Designing a nanobody against a Streptomyces DUF6197 family protein

The target, a DUF6197 family protein from Streptomyces: MNHTPQVLRDAASLINEHGLYTGEQFVGPDGSYDLVAAIYQAGARILPGAFRTDAAAAIAFIKGCKRAMDAIRAFYTTLQAAYPEAHDDDEVIDTVSVWAEKGDWGPDQQPPTTSEIIGRLLRAAEALETQDSTTLAA

The starting nanobody, numbered sequentially along its chain: DVQLQESGGGLVQAGGSLRLSCAASGSLAGYSYVGWWRQAPGKEREFVARITSDDETELADSVKGRFTISIDSAENTLALQMNRLKPEDTAVYYCFAIRRKLYWGQGTQVTVSS

Folding the sequences together gives this model.
């Protein structure tokens, strides 16, 4: 039913195991993951070869996977004040990837550590589950 | 690496107009979106305007009706036409572009006097 919290947790596990990648593709030569790619694999349960070699095709896969996009948007909502407002899926995807590389927007950007990214994924998952519990109690 | 260079900033009286330009080293059509943001001294950066590869535009509420964003495909430049300028528009204006990574220019100063 609501897969988003588990997708975010599974993405955290993938990054913890394989490392964070911030290059031009979605998966690095050493098998590390762009944040968006980790969320996609967690949601789709597959990682097409395009994620290593063809970022445009990878974006098409991401946009075509509802579980992945729902989780990417949930993560994006934790970032909204830090970046220009994103108005479509491409902008959401790019904002999440850019935040993982550069941190909050600004002249004094401080890239997040891998631990900070993992922590935010886990807190986002917990917040969604707390929302669900609060809604049921109300 | 993508290079972005702003131009067209300056000093203008309230009610006046300026046109900012942003030249890019690669085709602007290759970006998921391009746009402008601004930052006044001591304030958070503020979204101004963006345009997507599909020519969809959005402007911040504070500038709607006064600013227009466009791409000149022949010159491969992004433009921001700023009309009816107000002192609160005073800021450094930055061009930005996103294609899996965020790129931005060095900024151009716009100063609007009363």

Every structure and binding effect here is a computer prediction, not a measurement.

1. What happens when the binder takes Thr52 to Ala, Glu58 to Leu, Phe96 to Ala and Arg100 to Asp? In CDR2, Thr52 grazes target Glu91, and Glu58 hydrogen-bonds to target His87. In CDR3, Phe96 rests on target Trp105, while Arg100 reaches the target's Phe26 and Glu24 backbone. The variant ranks worse than the start and has no reliable pose. Lost aromatic packing or a new carboxylate near acidic residues could be responsible.

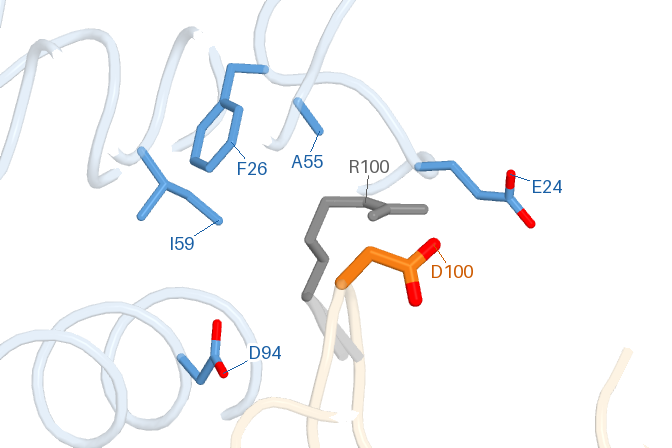
Binder Arg100 to Asp, overlaid on the earlier pose, with the old side chain gray, the new one orange, and target Glu24, Phe26 and Asp94 blue. Only one of the repeated predictions is pictured each time, with dashes for its possible hydrogen bonds; a bond that most other predictions lack is treated as absent in the text.

2. How does the binder respond to Leu102 to Lys? This CDR3 leucine lies against target Val98 and Trp105. The mutation is expected to hurt, and the binder's placement becomes uncertain. A charged amine probably suits this hydrophobic patch poorly, however acidic the target is elsewhere.

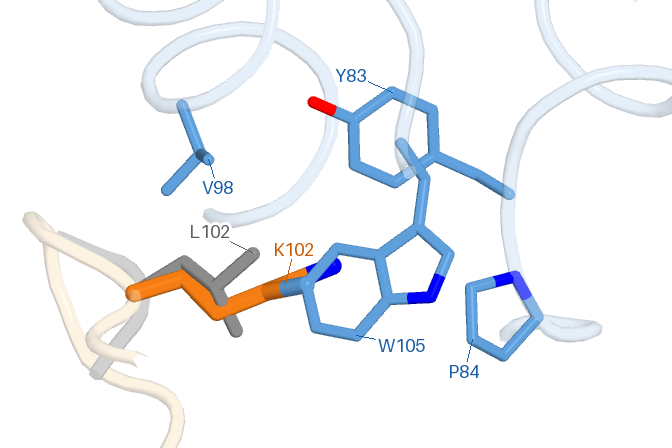
Binder Leu102 to Lys, with target Val98 and Trp105.

3. What about Ser32 to Arg in the binder's CDR1, where the serine hydrogen-bonds to Asp94 on a target helix? It is predicted to be harmless, but no improvement. Arginine could in principle pair with the aspartate, but there is no dependable pose to show that it does.

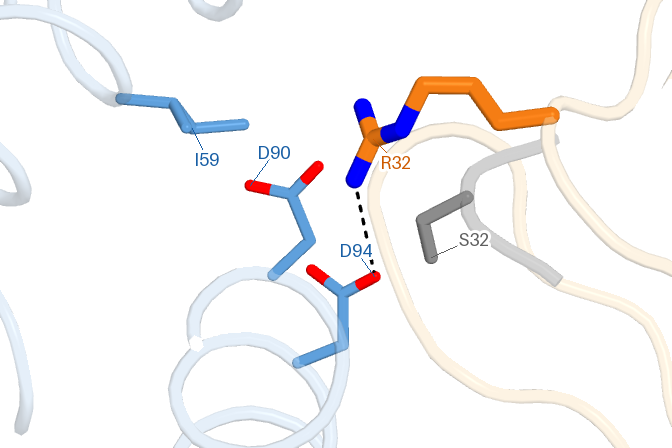
Binder Ser32 to Arg, with target Asp90 and Asp94.

4. How do binder Thr52 to Phe, Phe96 to Met, Arg99 to Val and Arg100 to Phe fare together? Thr52 and Arg99 only brush target Glu91 and Asp94, respectively, while Phe96 meets target Trp105 and Arg100 the target's Glu24 loop. The combination ranks lower, with its position unresolved. Giving up two positive charges beside an acidic surface may contribute, though no mutation is isolated.

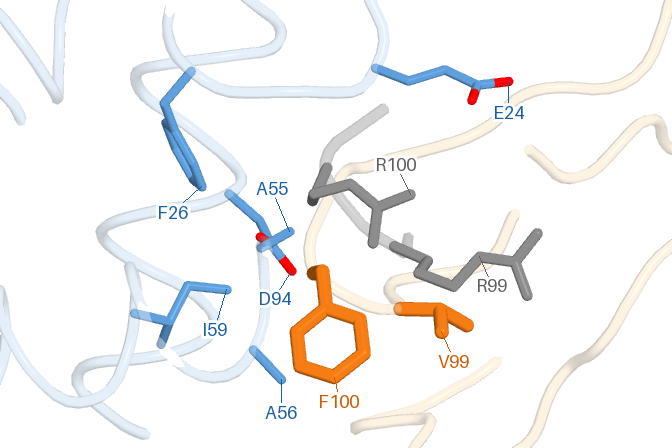
Binder Arg100 to Phe and Arg99 to Val, with target Glu24, Phe26 and Asp94.

5. What follows from binder Tyr33 to Asn, Arg100 to Tyr and Leu102 to Phe? Tyr33, in CDR1, leans on target Glu91, Arg100 on target Phe26, and Leu102 on target Val98 and Trp105. The set is computed to be unfavorable and yields no trustworthy pose. Asparagine offers less packing surface than tyrosine, and the new rings may fit their sites poorly.

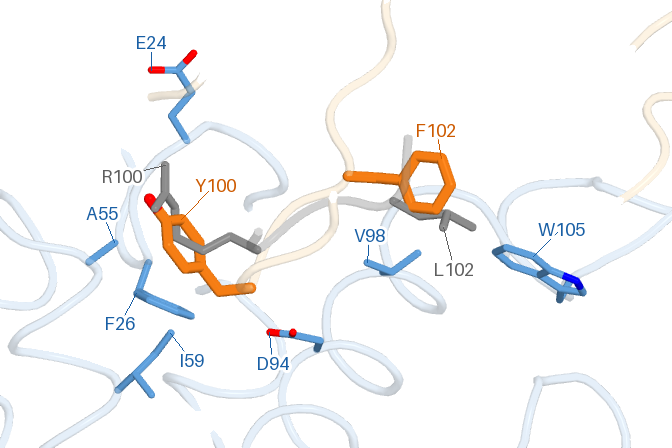
Binder Arg100 to Tyr and Leu102 to Phe, with target Phe26, Val98 and Trp105.

6. Where do Ile98 to Val, Arg100 to Tyr and Lys101 to Glu leave the binder's CDR3? Ile98 touches target Asp94, Arg100 bonds to the target's Glu24 backbone, and Lys101 forms a salt bridge with target Glu101. This variant ranks worse and cannot be placed with confidence. The charge reversal is a plausible cause, since it would turn an attraction into a repulsion.

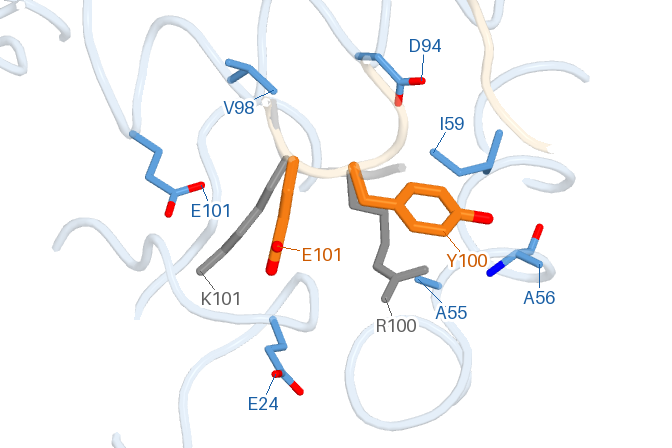
Binder Arg100 to Tyr and Lys101 to Glu, with target Glu24, Asp94 and Glu101.

7. What do binder Thr52 to Pro, Phe96 to Thr and Ile98 to Tyr do? The old residues lie by target Glu91 (lightly), Trp105 and Asp94, respectively. Together the mutations are predicted to be harmful, and no clear pose emerges. Proline may strain CDR2, threonine would cover less of the tryptophan, and tyrosine may crowd the helix.

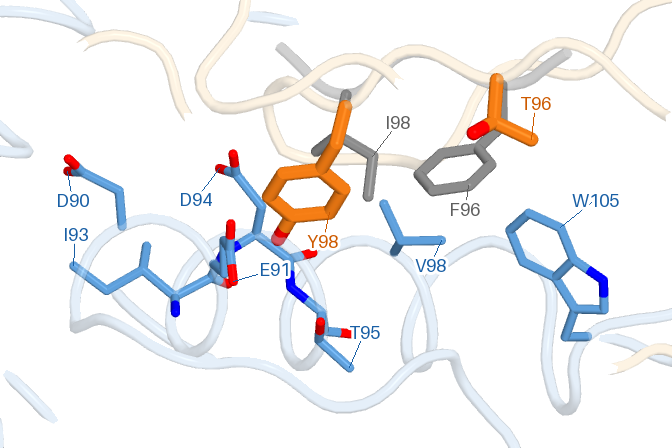
Binder Ile98 to Tyr and Phe96 to Thr, overlaid on the earlier pose, with target Asp94, Val98 and Trp105.

8. What is the effect of Arg50 to Met in the binder's CDR2? The arginine lies against target His87 and forms a salt bridge with target Glu91. The variant ranks lower, with its docking uncertain. Methionine keeps much of the length but lacks the charge and hydrogen-bond donors, which suggests that the polar tip matters.

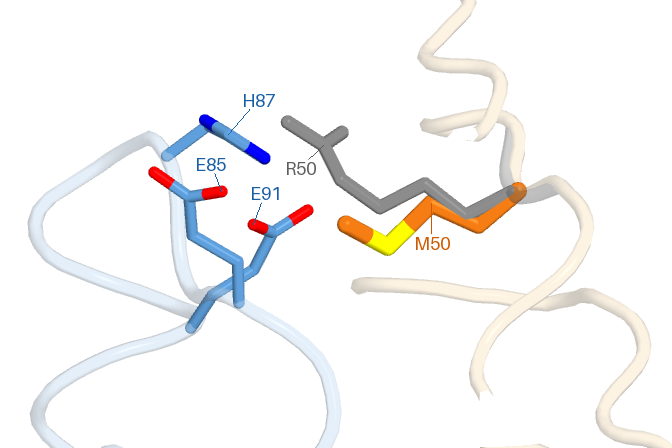
Binder Arg50 to Met, overlaid on the earlier pose, with target Glu85, His87 and Glu91.

9. And Glu56 to Ile, at a binder CDR2 position with no lasting target contact? It ranks better and becomes the running best. The isoleucine makes no lasting contact either, although the binder's Arg100 backbone gains a hydrogen bond to target Asp94. Direct contacts do not explain the result, but shedding a negative charge near an acidic target may help.

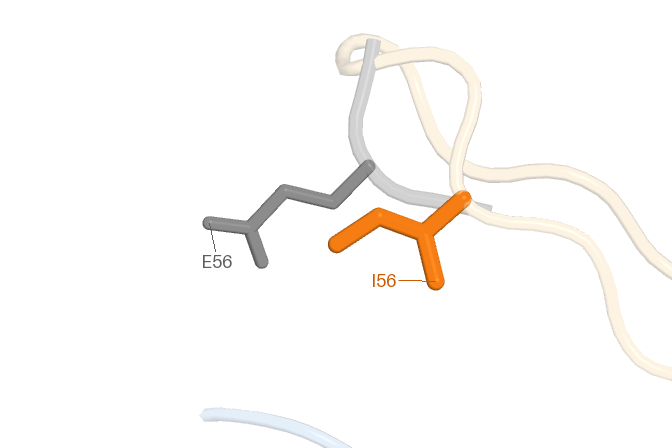
Binder Glu56 to Ile, with no target residue near enough to draw.

10. With Ile56 in place, how do binder Glu58 to Gln, Arg100 to Tyr, Lys101 to Arg and Leu102 to Phe compare? Glu58 bonds to target His87, Lys101 pairs with target Glu101, and Leu102 covers target Val98 and Trp105. Arg100 now forms a salt bridge with target Asp34 and bonds to the target backbone from Gly23 to Gln25. The variant ranks far worse than the running best and lacks a credible pose. Tyrosine cannot reproduce that arginine network, though the other mutations may share the blame.

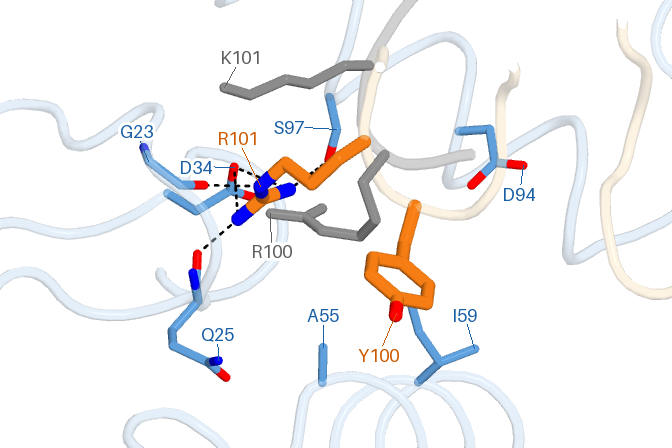
Binder Arg100 to Tyr and Lys101 to Arg, with target Gly23, Gln25 and Asp34.

11. What comes of binder Ser32 to Gly, Tyr33 to Trp, Arg99 to Gly and Leu102 to Asn? Ser32 and Tyr33 touch target Glu91, Ser32 bonds to target Asp94, Arg99 grazes that aspartate, and Leu102 sits on target Val98 and Trp105. The group is expected to hurt a great deal, and the pose is again uncertain. Glycines may loosen the loops, and asparagine puts a polar group on the hydrophobic patch.

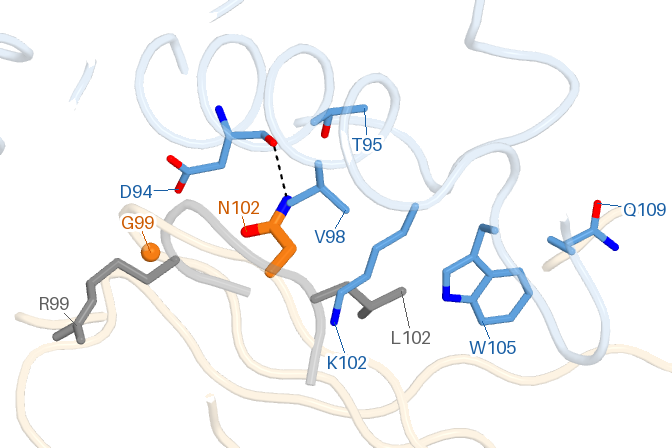
Binder Leu102 to Asn and Arg99 to Gly, with target Asp94, Val98 and Trp105.

12. What does binder Arg100 to Leu do by itself? Besides its polar links to target Asp34, Ser97 and the Glu24 loop, the arginine lies against target Phe26 and Ile59. The mutation is computed to be unfavorable, with no settled pose. Leucine could suit those hydrophobic neighbors, but in this background that apparently does not repay the lost polar bonds.

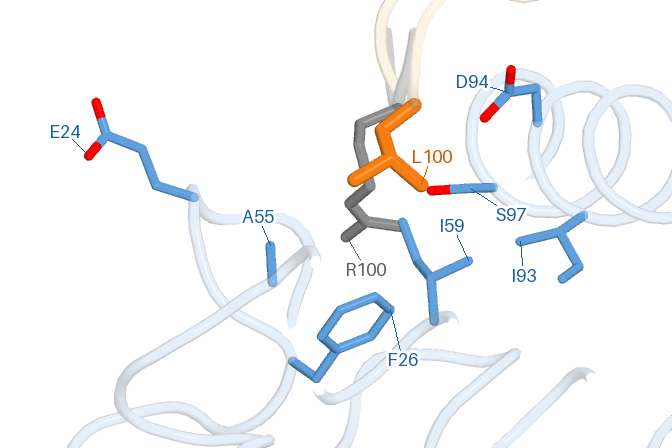
Binder Arg100 to Leu, with target Glu24, Phe26 and Ile59.

13. How does Ser32 to His compare, given that the binder's serine touches target Glu91 and bonds to target Asp94? It ranks about level, so the running best stands. Histidine keeps the bond and lies against target Asp90 and Asp94, while binder Arg45 gains contact with target Pro107. As in trial 3, the site seems to tolerate a larger polar residue without rewarding it.

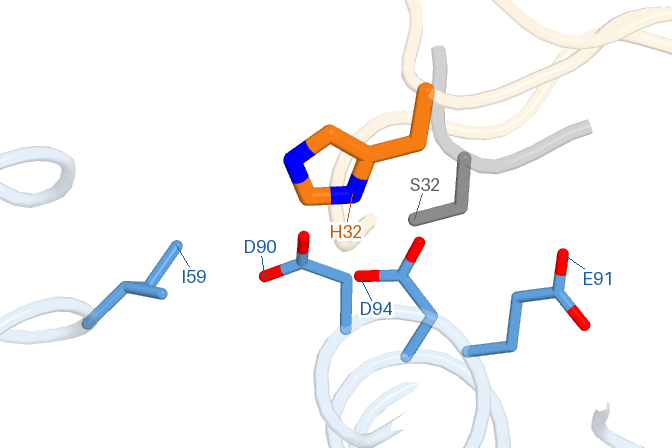
Binder Ser32 to His, with target Asp90, Glu91 and Asp94.

14. What happens with binder Asp54 to Lys, Glu58 to Asp and Lys101 to His? Asp54, in CDR2, has no stable contact, Glu58 bonds to target His87, and Lys101 pairs with target Glu101. The trio ranks higher and becomes the running best. Lys54 forms a salt bridge with target Asp88, Asp58 only skims target Pro84 and His87, and His101 hydrogen-bonds to the target's Glu101 and Gly23 backbone. Binder Arg99 gains a salt bridge to target Asp94, while binder Arg100 and Tyr103 lose bonds to target Ser97 and Glu24. The charge reversal at 54 is an appealing explanation, but is not tested alone.

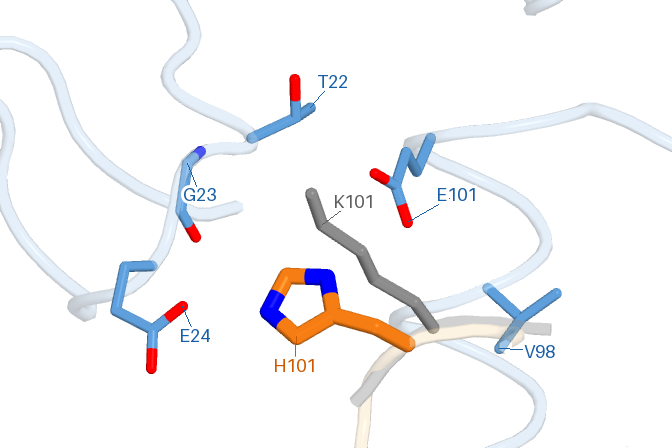
Binder Lys101 to His, with target Gly23, Glu24 and Glu101.

15. On that background, what of binder Ser32 to Thr, Ile98 to Ser, Arg99 to Asn and Arg100 to Leu? Ser32 bonds to target Asp94, Ile98 touches target Asp94 and Trp105, and the arginines form salt bridges, Arg99 with target Asp90 and Asp94, and Arg100 with target Asp34. The variant ranks far better and becomes the running best. Thr32 rests on target Glu91 and Asp94, Ser98 hydrogen-bonds to that aspartate, and Asn99 hardly reaches it. Leu100 nestles against target Phe26 and Ile59, its backbone bonding to target Asp94 and Ser97. Binder Tyr33, Arg50 and Lys54 also gain polar links. Since Leu100 alone ranks worse in trial 12, its value seems to depend on its surroundings, perhaps because smaller neighbors let CDR3 settle against the helix.

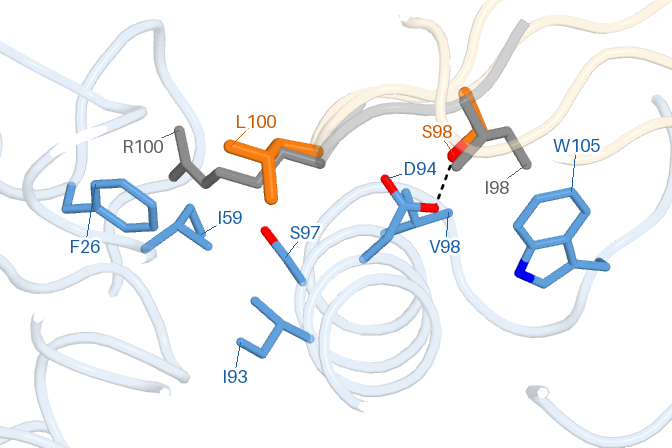
Binder Arg100 to Leu and Ile98 to Ser, with target Phe26, Ile59, Asp94 and Ser97.

16. What results from binder Thr32 to His, Arg50 to Leu, Asp58 to Asn and Leu100 to Arg? Thr32 touches target Glu91 and Asp94, Arg50 bonds to the target's Pro84 and Glu85 backbone, Asp58 bonds to target His87, and Leu100 meets target Phe26 and Ile59. The set is computed to be strongly unfavorable. His32 bonds to target Asp94 and Arg100 regains target Asp34, but Leu50 merely touches target Pro84, Asn58 loses steady contact, and binder Tyr33 loses its hold on target Trp105 and its bond to target Glu91. A weakened CDR2 grip would agree with trial 8, though the cost cannot be apportioned.

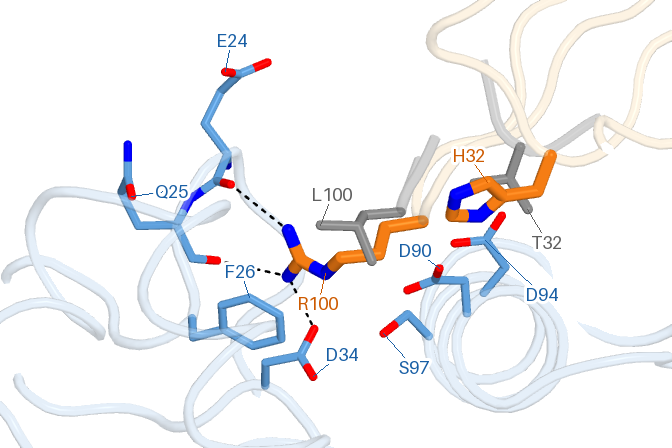
Binder Leu100 to Arg and Thr32 to His, with target Phe26, Asp34 and Asp94.

The best design overall comes from trial 15 and carries the mutations of trials 9 and 14 as well. It ranks far better than the start, and its interface is predicted with confidence.

Its sequence: DVQLQESGGGLVQAGGSLRLSCAASGSLAGYTYVGWWRQAPGKEREFVARITSKDITDLADSVKGRFTISIDSAENTLALQMNRLKPEDTAVYYCFASNLHLYWGQGTQVTVSS

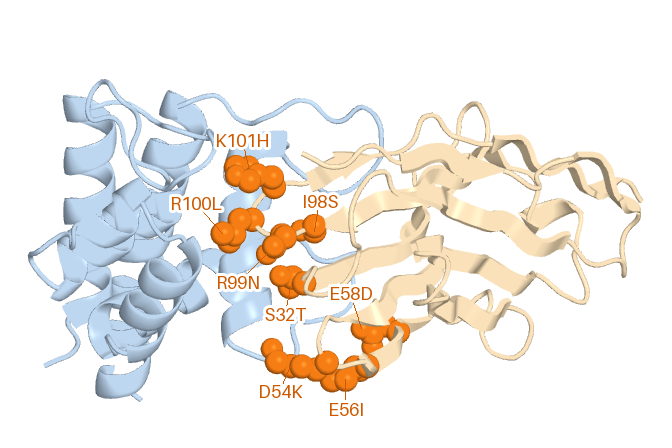
The final complex, with the target pale blue, the binder pale orange, and side chains that differ from the start as orange spheres.

So what does this target want? The predictions favor hydrophobic cover for its Trp105, supplied by binder Tyr33, Trp37, Phe96 and Leu102, with Leu102 also meeting target Val98. Along the target's acidic stretch, they favor a CDR2 with Arg50 bonding to the backbone, Lys54 pairing with target Asp88 and Asp90, and Ile56 and Asp58 beside target His87. Small polar residues at binder 32 and 98 suit target Asp94, and a hydrogen-bonding side chain at binder 101 suits target Glu101. Leucine at binder 100 fits target Phe26 and Ile59, but is favored only in company with other mutations.

The predictions argue against lysine at binder 102 and against removing the polar tip of Arg50. Less certainly, since the evidence comes from grouped mutations, they discourage replacing Phe96, putting aromatic rings at 100, and adding acids at 100 or 101. Positive charge alone is not enough: Arg32 brings no predicted gain, and the step in trial 15 gives up two arginines.